Target, a bacterial DUF4258 domain-containing protein (possibly a single domain of it): MSKIGVHPRVARRHPEVTPEDVAAAMRGMISYRQRPTGEWLAVGLDGRGRLIELVYQYDEEDDFFFVFHGMTPPSGKTLRELGLER

Starting nanobody (VHH): DVQLVESGGGLVQPGGSLRLSCAASGFTFRAHVLGWFRQAPGKEREFIGAILLMFGNTYYADSEQGRFTISRDNSKNTLYLQMNSLRPEDTAVYYCAKYEEGNGPFTSASSYDYWGQGTLVTVSS

The site of interest includes the target's strand from I30 to Q34, other strand residues such as W40, Y56, Y58 and F65, the helical pairs M26/R27 and E81/L82, and loop residues including M29, G83 and L84. Numbering runs sequentially along each chain, without an antibody scheme. All structures and effects on binding here come from computer prediction, and none is measured. Each design adds one mutation to the baseline, the best nanobody so far.

What happens when the starting nanobody changes from Y to Q at position 99, in CDR3? The design is predicted to bind more weakly. A flexible amide replaces an aromatic ring, but neither nanobody can be placed reliably on the target, so contacts cannot explain the difference.

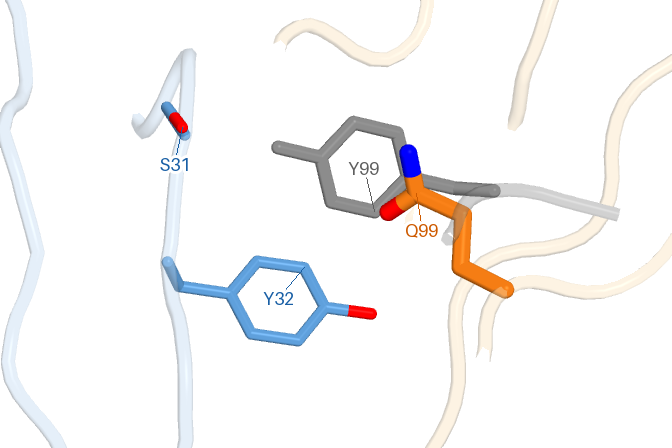
Y to Q at position 99 is shown with target S31 and Y32, with the old side chain in gray, the new in orange and target residues in blue. These views use one predicted model apiece and draw its polar contacts as dashes; the discussion ignores those that don't recur across predictions.

How does N to W at position 103, further along CDR3, compare with the start? It comes out behind in the prediction. A small polar side chain gives way to the largest aromatic one. The binding arrangement is uncertain both before and after, and the starting sequence remains the baseline.

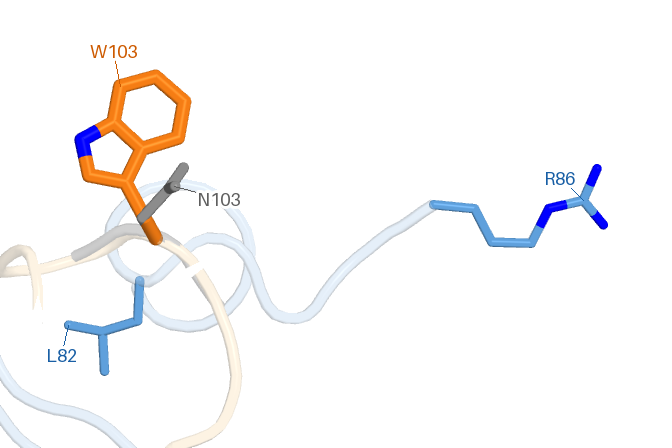
N to W at position 103 is shown with target L82 and R86.

What about G to K at position 102, next door? This mutation is predicted to impair binding. Lysine adds length and positive charge while reducing the backbone freedom that glycine allows. With no dependable model of either complex, these possible causes cannot be separated.

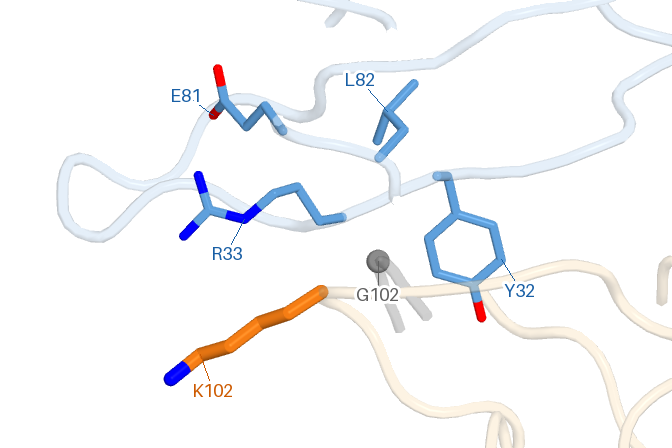
G to K at position 102 appears with target Y32, R33, E81 and L82.

How does N to T at position 103 fare? The design is predicted to bind more tightly and becomes the baseline. The nanobody, previously hard to place, now adopts a defined position, with T103 just grazing the target's L82 and G83. Such light contact hardly explains the gain. One possibility is that threonine, short, branched and polar, favors a CDR3 shape that fits the site.

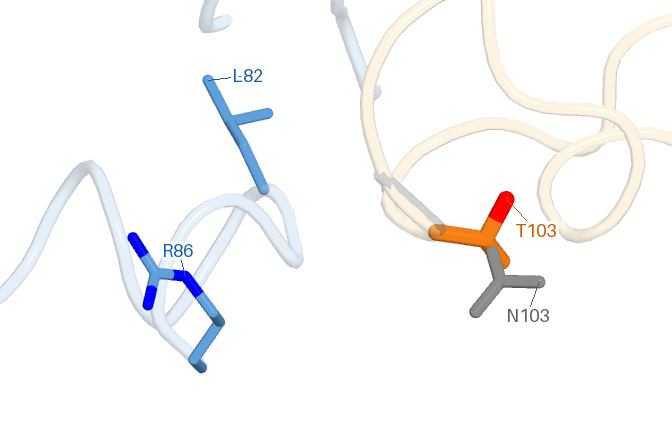
N to T at position 103 is drawn with target L82 and R86.

With T103 carried forward, what does F to G at position 106 in CDR3 do? It is predicted to destabilize the complex. F106 lies against the target's M29, I30, S31 and Y32, and its backbone hydrogen-bonds to that of I30. With glycine, the nanobody's placement becomes uncertain, probably because the ring that covers this stretch is gone.

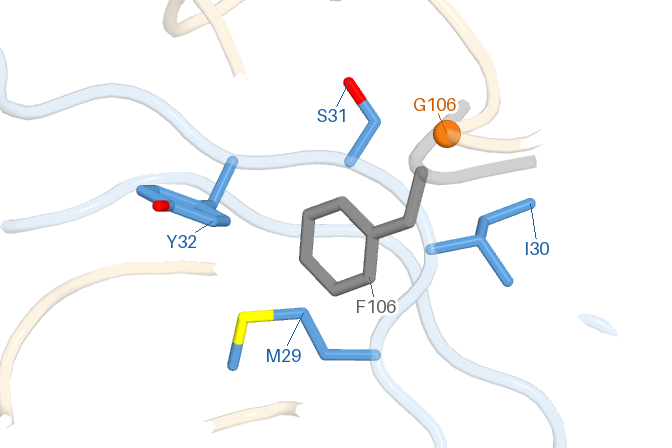
F to G at position 106 appears with target M29, I30, S31 and Y32.

Where does G to W at position 102 leave the design? It scores far below the baseline. G102 makes a backbone-to-backbone hydrogen bond with the target's Y32, whereas the tryptophan design has no well-defined binding position. Since lysine also loses here, the close approach of the two backbones may leave little room for a side chain.

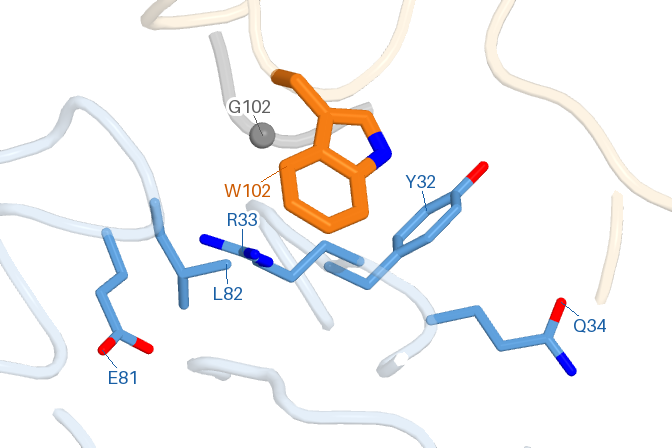
G to W at position 102 is shown among target Y32, R33, Q34, E81 and L82.

What does Y to Q at position 99 do now that T103 is present? The nanobody is predicted to bind much more weakly. In the baseline, Y99 hydrogen-bonds to the target's S31 and rests against its Y32. With glutamine, no reliable arrangement emerges. An amide can form hydrogen bonds, but it apparently cannot replace tyrosine's reach and flat surface.

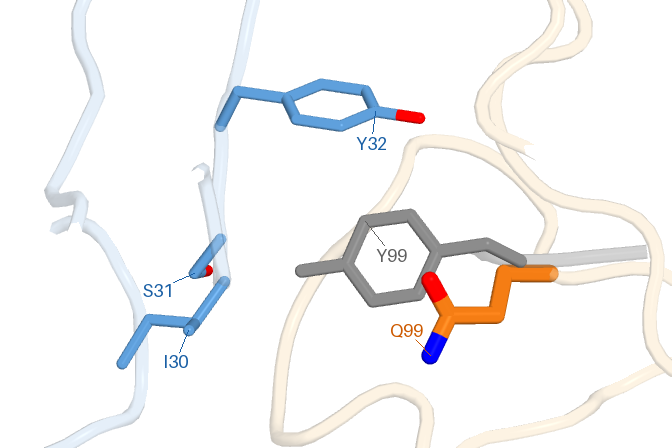
Y to Q at position 99 is drawn with target I30, S31 and Y32.

What is the effect of T to I at position 103? The design comes out far behind in the prediction. Threonine's light contact with the target's L82 and G83 gives way to an uncertain complex. Both side chains branch close to the backbone, so branching alone is not enough. Threonine's hydroxyl, its smaller size or both seem to matter.

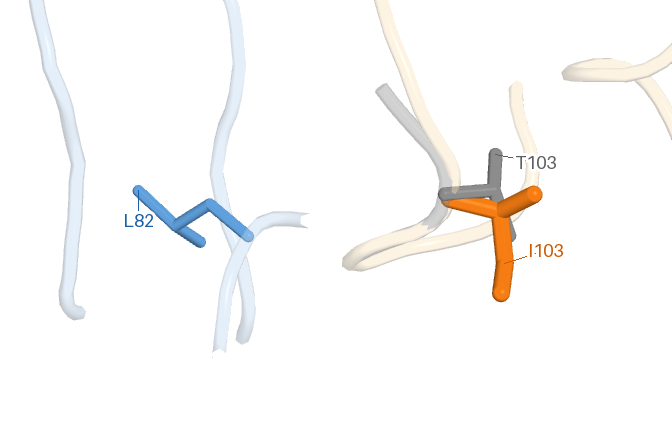
T to I at position 103 appears with target L82.

How does P to V at position 105, also in CDR3, affect the complex? It is predicted to improve binding greatly, and V105 joins T103 in the baseline. Proline sits against the target's L84, while valine only brushes L84 and I30.

Elsewhere, CDR1 gains contacts: its T28 meets target E60, A31 meets target W40, and H32 hydrogen-bonds to target Y32. Meanwhile, the binder's M54 leaves target Y32, and F106 loses its backbone hydrogen bond to target I30. Removing proline's rigid ring may let the nanobody settle differently and engage CDR1 more fully.

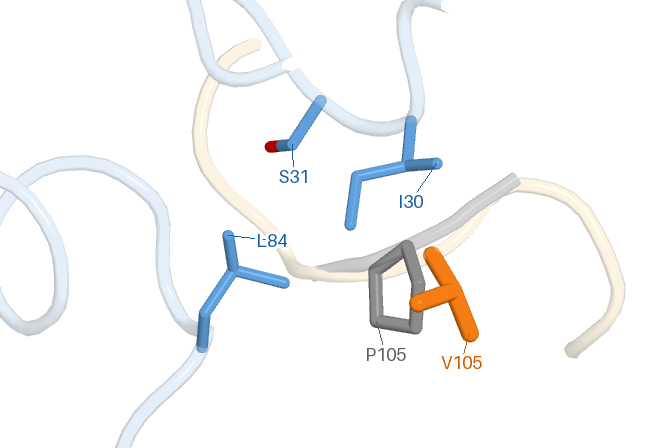
P to V at position 105 is shown with target I30, S31 and L84.

On this baseline, what follows from E to S at position 101 in CDR3? The design is predicted to bind more weakly. E101 lies along the target's Y32 and R33 and hydrogen-bonds to the backbone of Q34. Serine keeps the R33 contact and the hydrogen bond but loses Y32, and the binder's G102 loses a backbone hydrogen bond with target G83. Glutamate's length probably helps, and its negative charge may suit the nearby arginine.

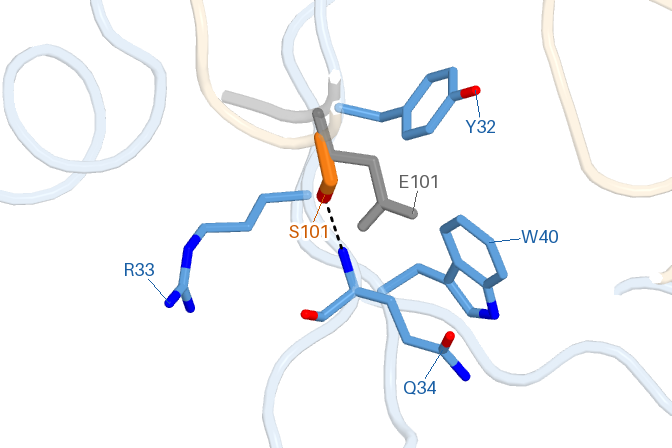
E to S at position 101 appears with target Y32, R33, Q34 and W40.

How does the nanobody respond to F to T at position 106? The mutation is predicted to destabilize the complex severely. Phenylalanine still spans the target's M29 through Y32 in the baseline, but the threonine design cannot be positioned with confidence. Together with the glycine result, this suggests a need for a large hydrophobic side chain.

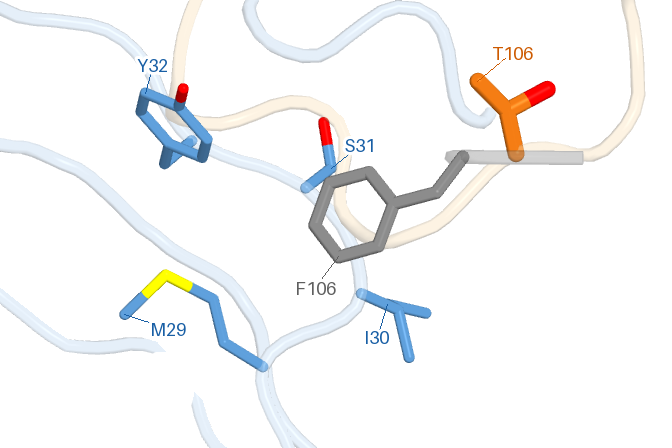
F to T at position 106, laid onto the baseline's pose, is shown with target M29, I30, S31 and Y32.

What comes of T to Y at position 103? This design scores far below the baseline. Threonine skims the target's L82 and G83, and tyrosine skims only L82. That small difference does not account for so large a drop, though the earlier tryptophan result also suggests that bulk is unwelcome in this part of the loop.

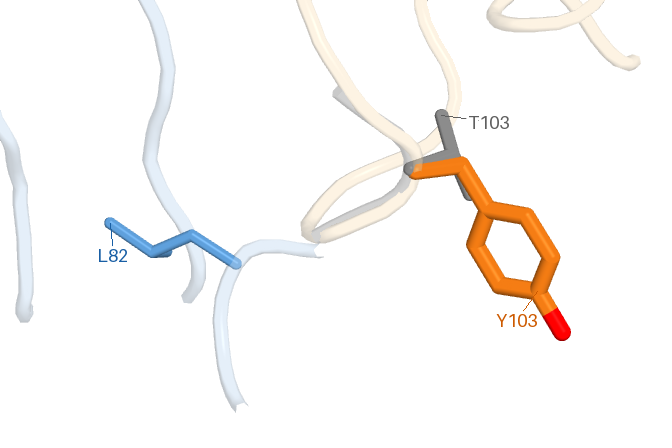
T to Y at position 103 is drawn with target L82.

And Y to R at position 99? It is predicted to impair binding sharply. Tyrosine hydrogen-bonds to the target's S31 and leans on its Y32, while arginine leaves the docking uncertain. Arginine is long and a good hydrogen-bond donor, so its loss alongside glutamine's points toward a role for the aromatic ring itself.

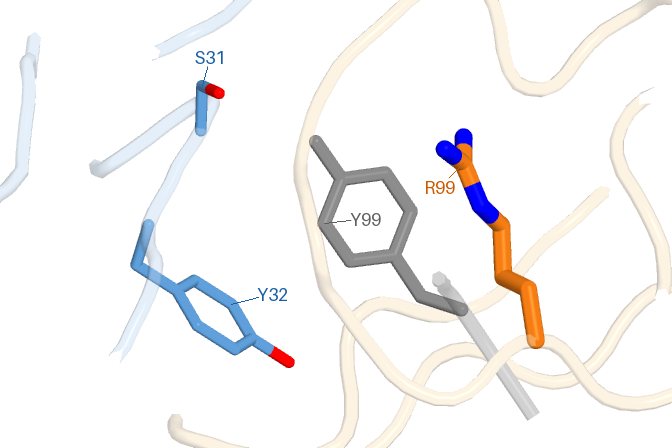
Y to R at position 99 appears with target S31 and Y32.

What does G to S at position 104 in CDR3 bring? The design comes out ahead in the prediction, and S104 is carried forward. Glycine's backbone hydrogen-bonds to the target's S31 and to the backbone of L82; serine instead rests against target L84.

In CDR2, M54 gains contact with target M26 and Y56, while F55 loses target S2 and F65, and N57 stops packing against target R27. The binder's Y99 also gains a hydrogen bond to the backbone of target I30. The benefit seems to come from a shift across the interface, with no single contact clearly responsible.

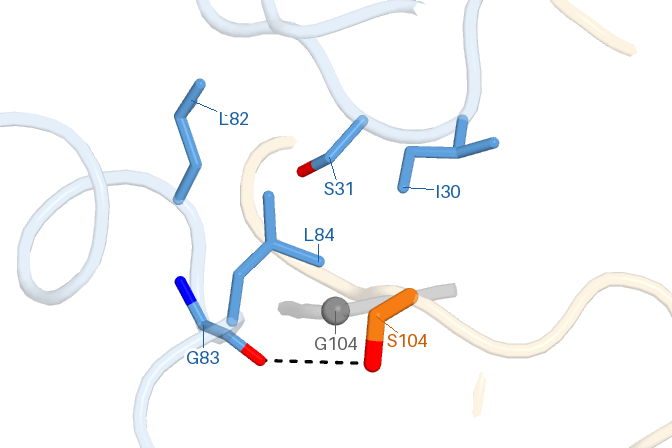
G to S at position 104 is shown with target I30, S31, L82, G83 and L84.

With T103, S104 and V105 in place, how does Y to Q at position 99 turn out? It comes out far behind in the prediction. Y99 now hydrogen-bonds to the backbone of the target's I30 while staying against Y32, and the glutamine design again lacks a trustworthy placement. The preference for tyrosine thus holds across three different baselines.

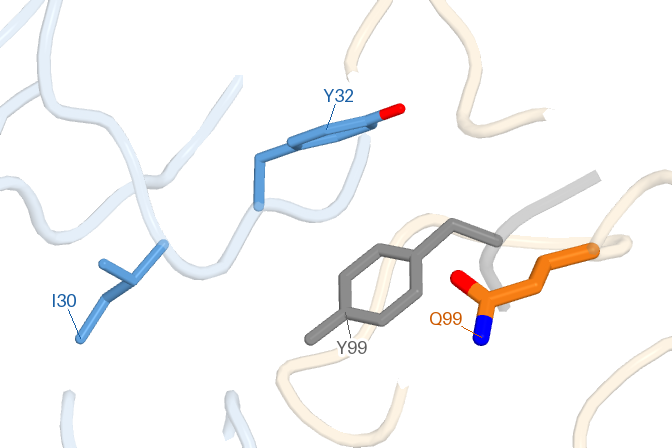
Y to Q at position 99 is drawn with target I30 and Y32.

In CDR1, what is the effect of V to T at position 33? The design is predicted to bind much more weakly. Both residues hydrogen-bond through their backbone to the target's Y32, but only valine also packs against it. The binder's L52 loses target R27, although F55 gains target S2 and G102 gains a backbone hydrogen bond with target G83. Threonine resembles valine in shape, so the likely cost is a polar hydroxyl where the aromatic ring favors a methyl group.

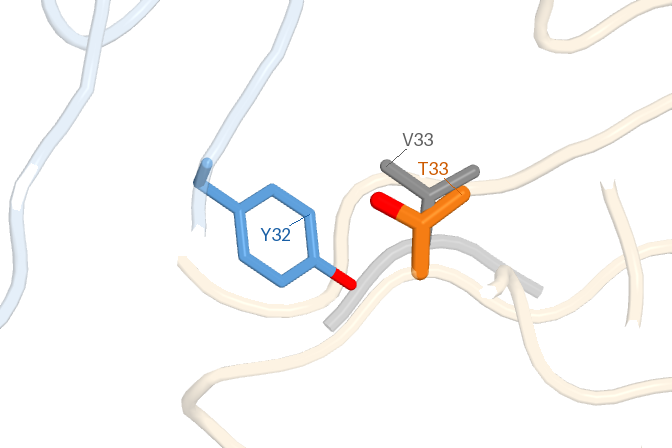
V to T at position 33 appears with target Y32.

How does T to L at position 103 compare with the baseline? It scores far below. In this baseline, T103 makes a backbone hydrogen bond to the target's S31, and leucine keeps it. However, the binder's L52 loses target R27, and Y99 loses its hydrogen bond to the backbone of target I30. A larger, nonpolar side chain may disturb how the loop sits, with effects beyond its own position.

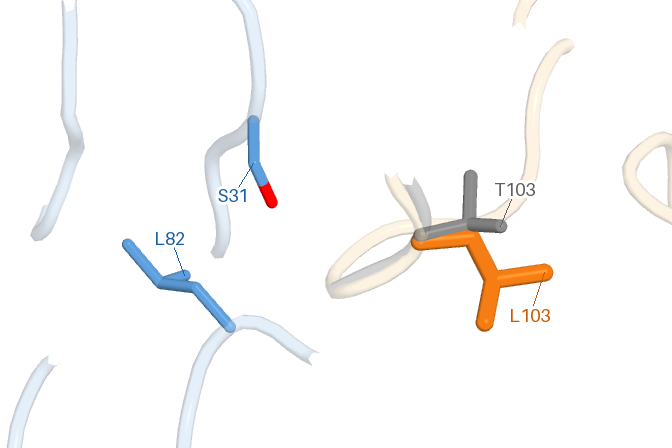
T to L at position 103 is shown with target S31 and L82.

The best design overall combines N to T at position 103, G to S at position 104 and P to V at position 105. It is predicted to bind far more tightly than the start, with a confidently modelled interface.

Its sequence is: DVQLVESGGGLVQPGGSLRLSCAASGFTFRAHVLGWFRQAPGKEREFIGAILLMFGNTYYADSEQGRFTISRDNSKNTLYLQMNSLRPEDTAVYYCAKYEEGTSVFTSASSYDYWGQGTLVTVSS

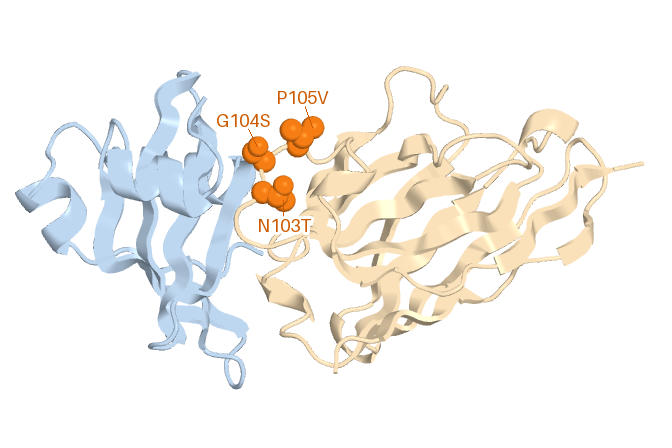
The whole final complex is shown with the target in pale blue, the binder in pale orange and the side chains that differ from the start as orange spheres.

The predictions favor a binder that gathers around the target's I30 to Q34 strand, especially Y32. In CDR3, that means tyrosine at 99 for packing and hydrogen bonding, glutamate's reach at 101, glycine at 102 for a close backbone approach, and a large hydrophobic ring at 106 against target I30. Small polar residues suit 103 and 104, namely threonine and serine, and valine is preferred to proline at 105, possibly through their effects on loop shape.

In CDR1, nonpolar V33 and the ring of H32 also meet target Y32, while A31 contacts target W40 and R30 forms a salt bridge with target D63. In CDR2, the hydrophobic L52, M54 and F55 cover the area around target M26 and R27. Of these, only V33 is tested by mutation, so the others' roles rest on the modelled structure alone.

The predictions argue against trading the aromatic rings at 99 and 106 for small or polar residues, shortening 101, putting a large side chain at 102, making 103 bulky or hydrophobic, and adding polarity at 33.